A minibinder against a nucleotidyltransferase substrate binding protein like protein

This site asks a binder to handle mixed chemistry. Acidic side chains, which are costly to bury without a partner, lie among nonpolar groups and histidines on the target's helices, and an adjoining loop offers polar backbone. The target is a nucleotidyltransferase substrate binding protein like protein from Eubacteriales, possibly a single domain of it, and the binder is a helical protein of 72 residues.

Target sequence: MLYNSIAERFCDIHKCTEMKVGCRKMNNCDTRFQFFVSSLEKLKDGVSKFNEENDLLRDGLIQRFETAFELAWKNLNECIIDEGVIGHKSPKSVVSESFSLGILHDEVWYSMLNDRNAIENIYDEQLSQKICNNIVKKYVYALEDVKELFQARVMHHQSVA

Starting binder sequence: NRRRRRVLARIRIFRELLAYFEKGYVSVEWMQRQAKHFKEFVKENGNREDWRIVERLMRRLDEIIRRKRRRR

The predicted pose of the binder on its target:
Amino acid sequence: MLYNSIAERFCDIHKCTEMKVGCRKMNNCDTRFQFFVSSLEKLKDGVSKFNEENDLLRDGLIQRFETAFELAWKNLNECIIDEGVIGHKSPKSVVSESFSLGILHDEVWYSMLNDRNAIENIYDEQLSQKICNNIVKKYVYALEDVKELFQARVMHHQSVA
Amino acid sequence: NRRRRRVLARIRIFRELLAYFEKGYVSVEWMQRQAKHFKEFVKENGNREDWRIVERLMRRLDEIIRRKRRRR
């Protein structure tokens, strides 16, 4: 079984810290997943401290969203590759392919993509506040939801037989 | 046809998610949200045969949920 063999070889480093994180395989195979988890935790922290009238908190929230979204679409690309499809190099193509394959089904992902693109051309405070409101009310939950999928795929890859 | 391929992909992916759920990799709440979206998509885009598959998969999901509750 090709996937099992690849995962076992890649994660067969038995000298890794045995139980600091709970799995040696996670340390080597799943670094991209762990970066996403860390970025999502930072975003959630930003949401919990958010005050829309504070421009530094708005800027921080937007930056944390950008990072979490980038890591999310890169992890989605890993899911696409697992399905036997050639990986993509842009967030638009990864989100689109994820919908085509049935990996994603919540249209909020297109809203996130639009707002991520709008961030590159933020010129006024009203747009910044709108995007932050969307992050707080919708986007953080969509990112949390897809984390379960990423974690399940990591656990599946760690299952050797 | 493009719509047909999308329905088939959604069915395949949902079967994979069901397997993850049976293994305990995802929560019941998360799985039920995926099931809701899956049903809505197939109802709008699939044919009657596809819907019979959905009904069978929902019965399987319900069975797994009941089995997990009895272990508690």
């Amino acid at each position: 079984m090709l996937y099992n063999s690849i995962a076992e070889r890649f994660c067969d480093i038995h000298k890794c810290t045995e139980m600091k994180v709970g799995c040696r395989k996670m340390n080597n195979c799943d670094t991209r997943f762990q970066f996403f988890v860390s970025s999502l935790e930072k975003l959630k922290d930003g949401v919990s401290k958010f005050n829309e009238e504070n421009d530094l908190l708005r800027d921080g929230l937007i930056q944390r969203f950008e990072t979490a979204f980038e890591l999310a679409w890169k992890n989605l690309n890993e899911c696409i590759i697992d399905e036997g499809v050639i990986g993509h190099k842009s967030p638009k193509s990864v989100v689109s392919e994820s919908f085509s394959l049935g990996i994603l089904h919540d249209e909020v992902w297109y809203s996130m993509l639009n707002d991520r693109n709008a961030i590159e051309n933020i010129y006024d405070e009203q747009l910044s506040q709108k995007i932050c409101n969307n992050i707080v009310k919708k986007y953080v939950y969509a990112l949390e939801d897809v984390k379960e999928l990423f974690q399940a795929r990591v656990m599946h890859h760690q299952s050797v037989a | 046809n493009r719509r047909r391929r999308r329905v088939l992909a959604r069915i395949r992916i949902f079967r994979e998610l069901l397997a993850y759920f049976e293994k305990g990799y995802v929560s019941v709440e998360w799985m039920q949200r995926q099931a809701k979206h899956f049903k809505e998509f197939v109802k709008e885009n699939g044919n009657r045969e596809d819907w019979r598959i959905v009904e069978r998969l929902m019965r399987r999901l319900d069975e797994i949920i009941r089995r997990k509750r009895r272990r508690r």

Every structure and ranking here is a computer prediction, and none comes from an experiment. Each candidate carries one replacement and is compared with the baseline, the best design up to that point.

At the outset, the binder's first helix runs past target E83, L101 and G102 and on to A152, R153 and H156. The binder loop that follows lies against target E148, A152, M155 and H156, and the second helix faces target H105, D145, E148 and L149.

1. A9Y replaces a small alanine in the binder's first helix that just brushes target L101. The candidate ranks lower, and the prediction no longer settles on a reliable pose. The helix probably passes too close to the target here to admit a tyrosine ring. A9 stays.

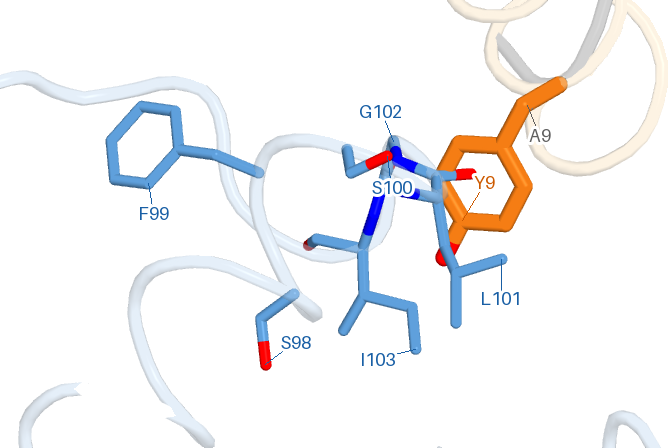
A9Y beside target S100, L101 and G102, with the old side chain in gray, the new one in orange and target residues in blue. Dashes in these pictures mark polar contacts in a single prediction; the text counts only contacts that most of the models share.

2. Y25K changes a tyrosine in the binder's loop that rests against target A152, M155 and H156. It ranks lower than the baseline, with no dependable placement on the target. Lysine has some nonpolar length, but a flexible chain with a charged tip seems a poor substitute for a flat ring on this largely nonpolar patch.

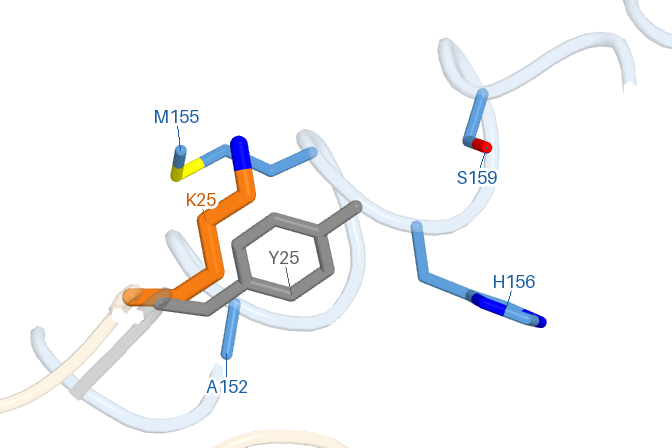
Y25K with target A152, M155, H156 and S159.

3. L8A shortens a first-helix leucine that makes no lasting contact with the target. The ranking holds level. Alanine makes no contact either, and since it suits a helix well, the fold presumably tolerates it. With nothing gained, L8 is kept.

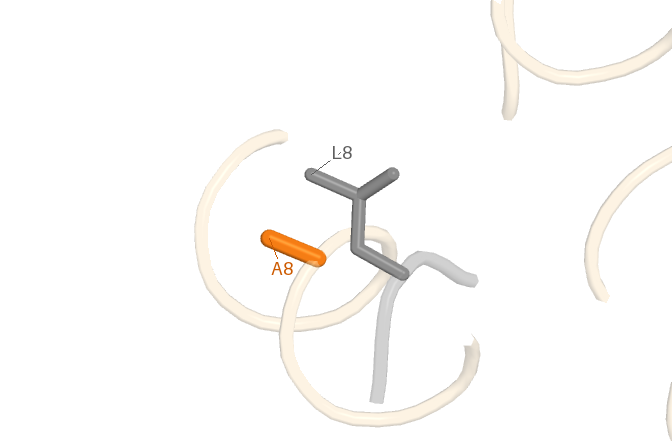
L8A, with no target residue near enough to be drawn.

4. Q34E puts a negative charge on a second-helix position where glutamine hydrogen bonds to target H105. This candidate ranks lower, and its pose becomes uncertain. Glutamate has nearly the same shape but cannot donate a hydrogen bond, and it would bring its charge near target D145. Either effect could be responsible.

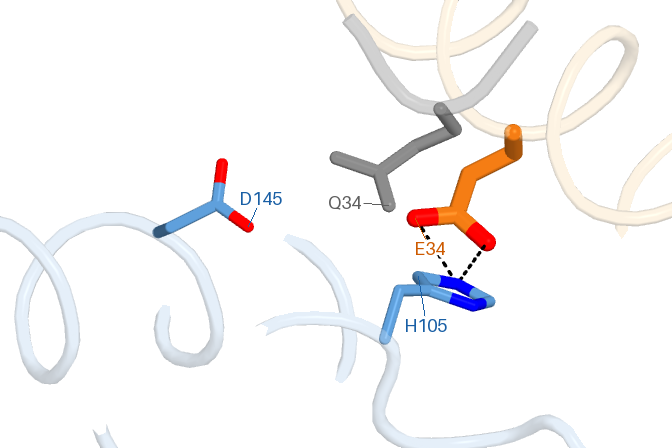
Q34E with target H105 and D145.

5. R67E reverses a charge in the binder's third helix, where the arginine has no consistent target partner. The result ranks about even with the baseline. The glutamate also stays clear of the target, and although binder V26 now rests on target E148, that brings no evident benefit. The starting design is still the baseline.

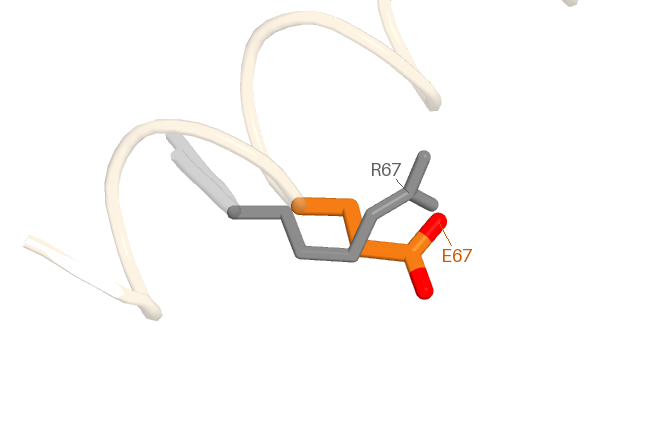
R67E, with no target residue within drawing range.

6. L17F enlarges a first-helix leucine that only grazes target L149. The candidate ranks far higher. Phenylalanine sits firmly against L149, and binder V26 again meets target E148. Since the V26 contact also appears in candidate 5 without improving the ranking, the ring is the likelier cause: it seems to fill nonpolar space that leucine leaves open. L17F enters the baseline.

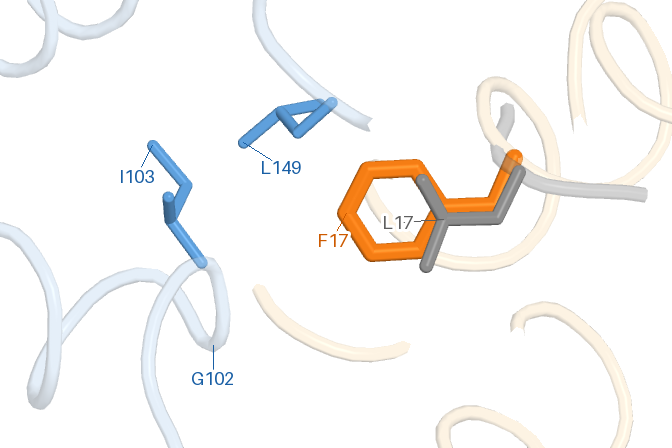
L17F with target G102, I103 and L149.

7. V26F swaps the loop valine lying against target E148 for an aromatic residue. The ranking falls far lower, and no trustworthy pose emerges. A ring may be too bulky here, and it could disturb the loop that also carries binder Y25 and S27, the latter hydrogen bonded to E148. Extra size that helps at position 17 does not transfer to this position.

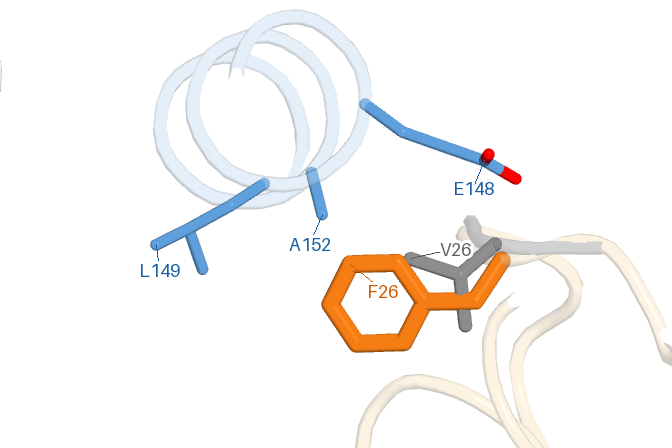
V26F with target E148, L149 and A152.

8. E16Q neutralizes a first-helix glutamate that sits close to the like charge of target E83. The ranking is essentially unchanged. Glutamine removes the pairing of negative charges and makes only glancing contact with target H156. The repulsion may cost little to begin with, perhaps because binder R12 already forms a salt bridge with E83. E16 remains.

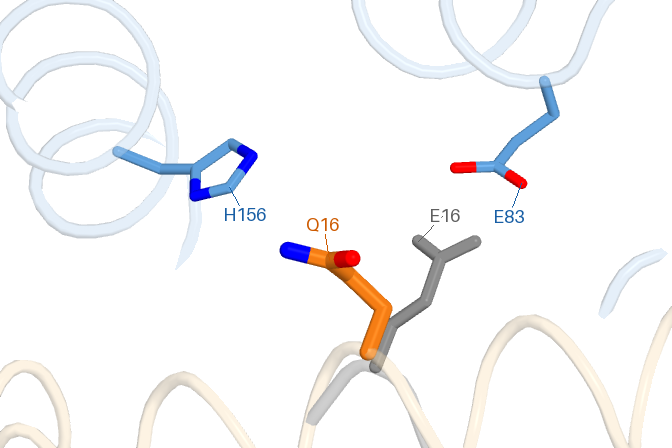
E16Q with target E83 and H156.

9. I13L moves the branch point of a first-helix side chain that, in the current baseline, leans on target E83. It ranks lower. Leucine lies against target G102 and I103 instead, and binder W30 loses its hydrogen bond to the backbone of target D145. The two isomers are equally large and similarly nonpolar, so shape is the likely issue, with a small shift here possibly reaching the second helix.

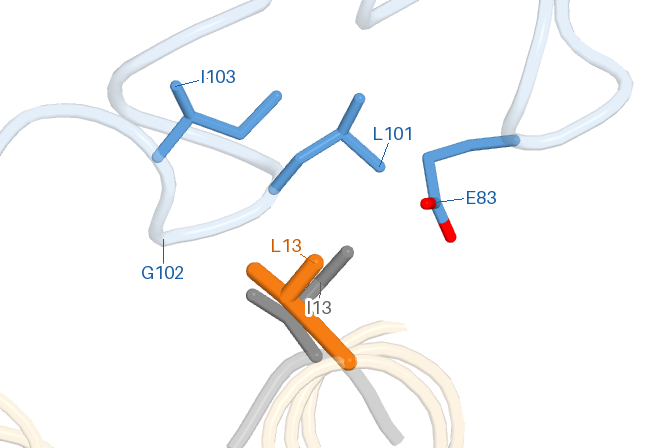
I13L with target E83, L101, G102 and I103.

10. R10N shortens and neutralizes a first-helix arginine that hydrogen bonds to the backbone of target F99 and lies across G102. This one ranks higher. Asparagine hydrogen bonds to the backbone of target S100, and binder I13 gains contact with target L101 and I103. The short amide may let the helix settle more snugly against this stretch while still satisfying a backbone group. The bond from binder Q34 to target H105 disappears, so it seems dispensable, which points to charge as the trouble in candidate 4. The baseline becomes L17F+R10N.

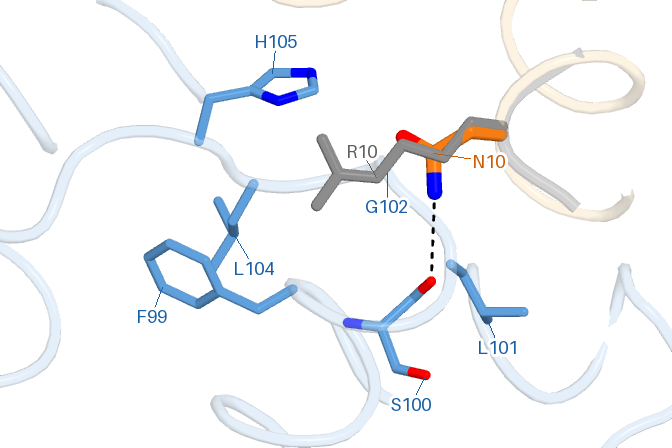
R10N with target F99, S100, L101 and G102.

11. Y25V tries a small nonpolar residue in place of the loop tyrosine that covers target A152, M155 and H156. The candidate ranks far lower. Valine keeps A152 and M155 but does not reach H156, and the return of the bond between binder Q34 and target H105 does not compensate. Taken with Y25K, this suggests that the patch needs the breadth of a ring, which neither a long thin chain nor a short branched one supplies.

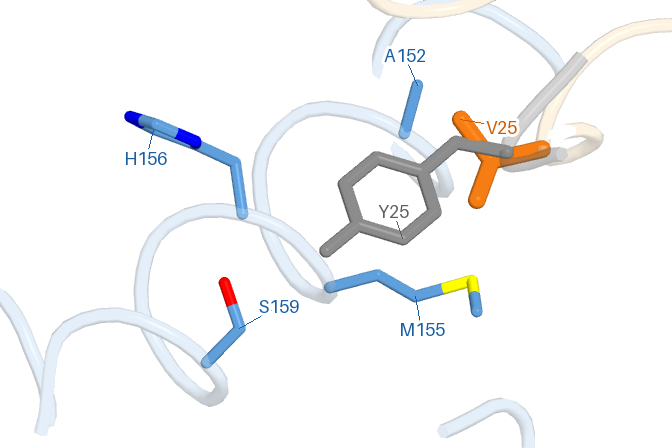
Y25V with target A152, M155, H156 and S159.

12. R6I replaces an arginine early in the first helix that lightly touches target F99 and S100. It ranks on a par with the baseline. Isoleucine makes fuller contact with S100, but nonpolar contact with a small polar residue at the rim probably offers little. R6 is retained.

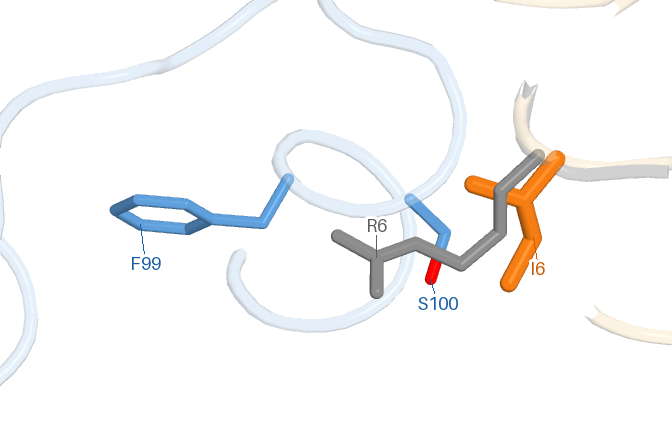
R6I with target F99 and S100.

13. I13L comes up again, now in the baseline containing N10, where the isoleucine nestles against target E83, L101 and I103. This time the ranking is far lower. Leucine keeps E83 and I103 but trades L101 for G102. In both backgrounds it turns toward that glycine, suggesting that isoleucine's branch near the backbone matches the surface better. The larger penalty may reflect a closer fit that is more easily spoiled.

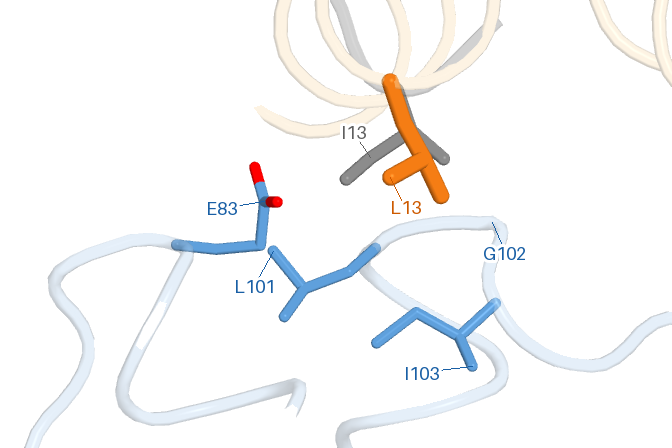
I13L in the N10 background, with target E83, L101, G102 and I103.

14. K23R exchanges one positive side chain for another at the end of the first helix, where lysine makes slight contact with target H156. The ranking hardly moves. Arginine does form a hydrogen bond to H156, but an exposed bond competes with water and may yield little net gain. K23 stays.

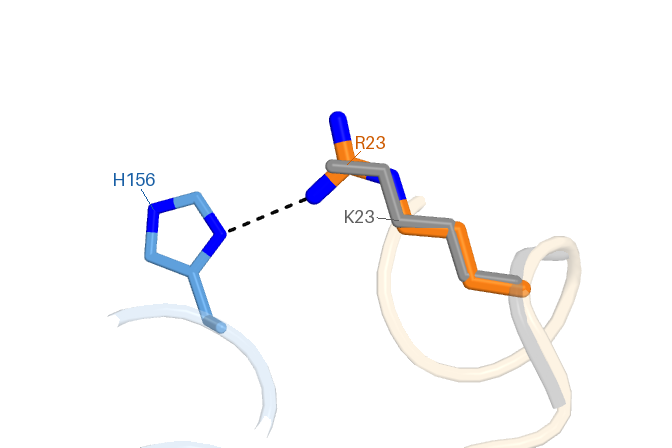
K23R with target H156.

15. F17P puts proline in place of the first-helix phenylalanine seated on target L149. The design ranks far lower and has no well-defined pose. Proline gives up the aromatic contact and also lacks the backbone NH that a helix needs, so lost packing and a distorted helix may both contribute.

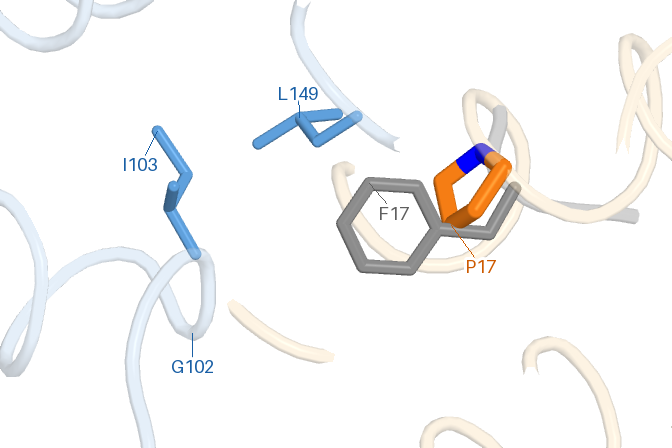
F17P with target G102, I103 and L149.

16. W30N replaces a second-helix tryptophan that hydrogen bonds to the backbone of target D145 and lies against E148 and L149. Far lower is where it ranks, with the binder's position left unresolved. Asparagine can donate a hydrogen bond, but it has neither the reach nor the nonpolar surface of the indole ring. Tryptophan's ability to bond and pack at once is probably what suits this spot.

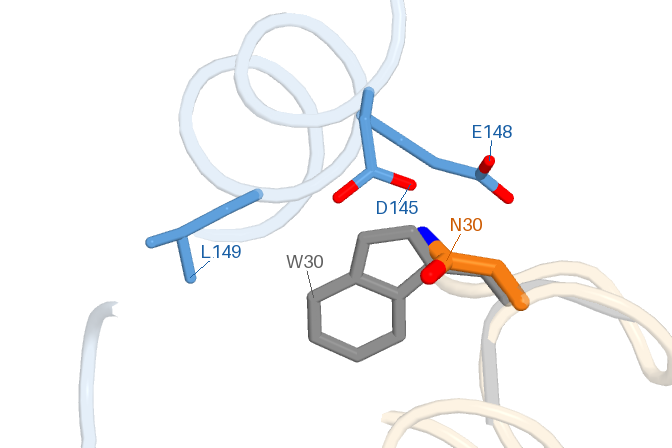
W30N with target D145, E148 and L149.

17. H37G removes the side chain of a second-helix histidine that rests against target H105. The candidate ranks higher. Glycine retains only a faint contact with H105, while binder W30 now also packs against target D145. Glycine usually weakens a helix, so the gain may come from relieving crowding at H105 and letting the tryptophan seat better, though the contacts do not establish this. H37G joins the baseline.

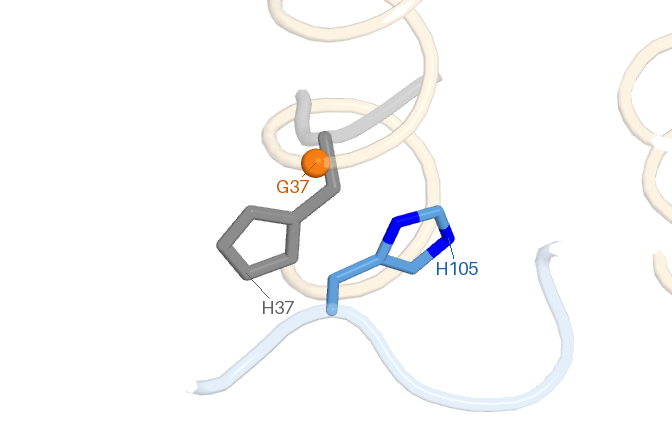
H37G with target H105.

18. F38Y adds a hydroxyl to a second-helix phenylalanine that skims target H105. It ranks lower. Tyrosine hydrogen bonds to the backbone of target G102 and lies against G102 and H105, and binder Y25 gains a hydrogen bond to target S159. Binder I13, however, loses contact with target I103. The hydroxyl may wedge against the target's loop and loosen packing that matters more than the new bonds. F38 is kept.

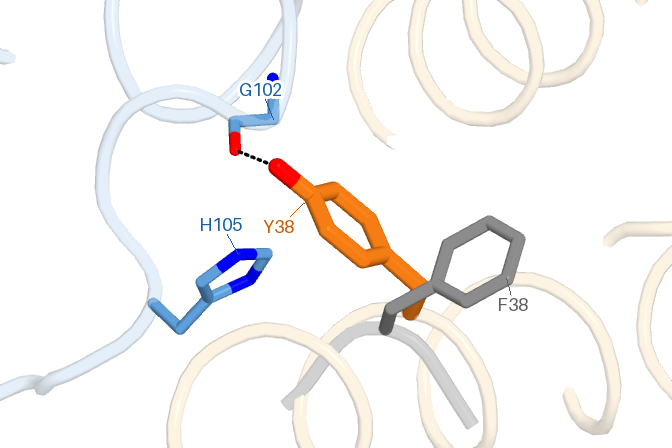
F38Y with target G102 and H105.

The best design overall is L17F+R10N+H37G. It ranks far higher than the start, and its interface is predicted with confidence.

Final binder sequence: NRRRRRVLANIRIFREFLAYFEKGYVSVEWMQRQAKGFKEFVKENGNREDWRIVERLMRRLDEIIRRKRRRR

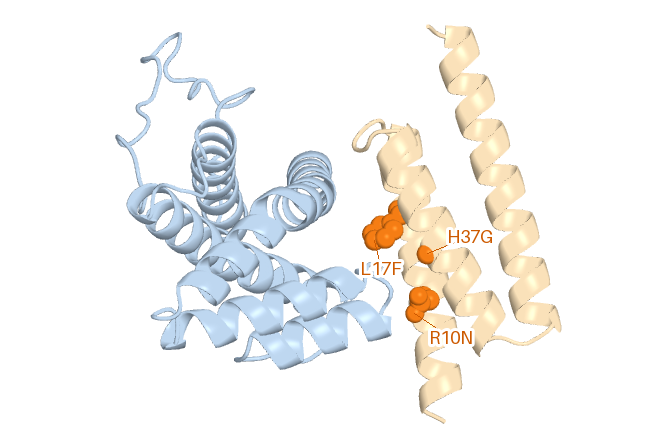
The final complex, with the target in pale blue, the binder in pale orange and the side chains changed by R10N, L17F and H37G as orange spheres.

For this target, the predictions favor an interface carried by large rings on the target's helical surface. Binder F17 covers target L149, W30 spans D145, E148 and L149 while bonding to the D145 backbone, and Y25 lies over A152, M155 and H156. Beside the target's loop, exact fit seems to count for more than size: isoleucine at binder position 13 against target E83, L101 and I103, a short amide at 10 for the S100 backbone, a small residue at 9, and glycine in preference to histidine at 37.

The final model also has binder Y20 on target A152 and H156, S27 hydrogen bonded to E148, and salt bridges from binder R12 to target E83 and from binder R33 to target D145. No candidate replaces these residues, so their individual worth is untested.

On the binder, the predictions argue against bulky rings at 9 or 26, leucine at 13, proline at 17, giving up the rings at 25 or 30, a negative charge at 34 and an added hydroxyl at 38. The replacements tried at 6, 8, 16, 23 and 67 make little difference. An extra hydrogen bond does not by itself raise the ranking, and the favored designs are those that keep or improve the packing of binder I13, F17, Y25 and W30.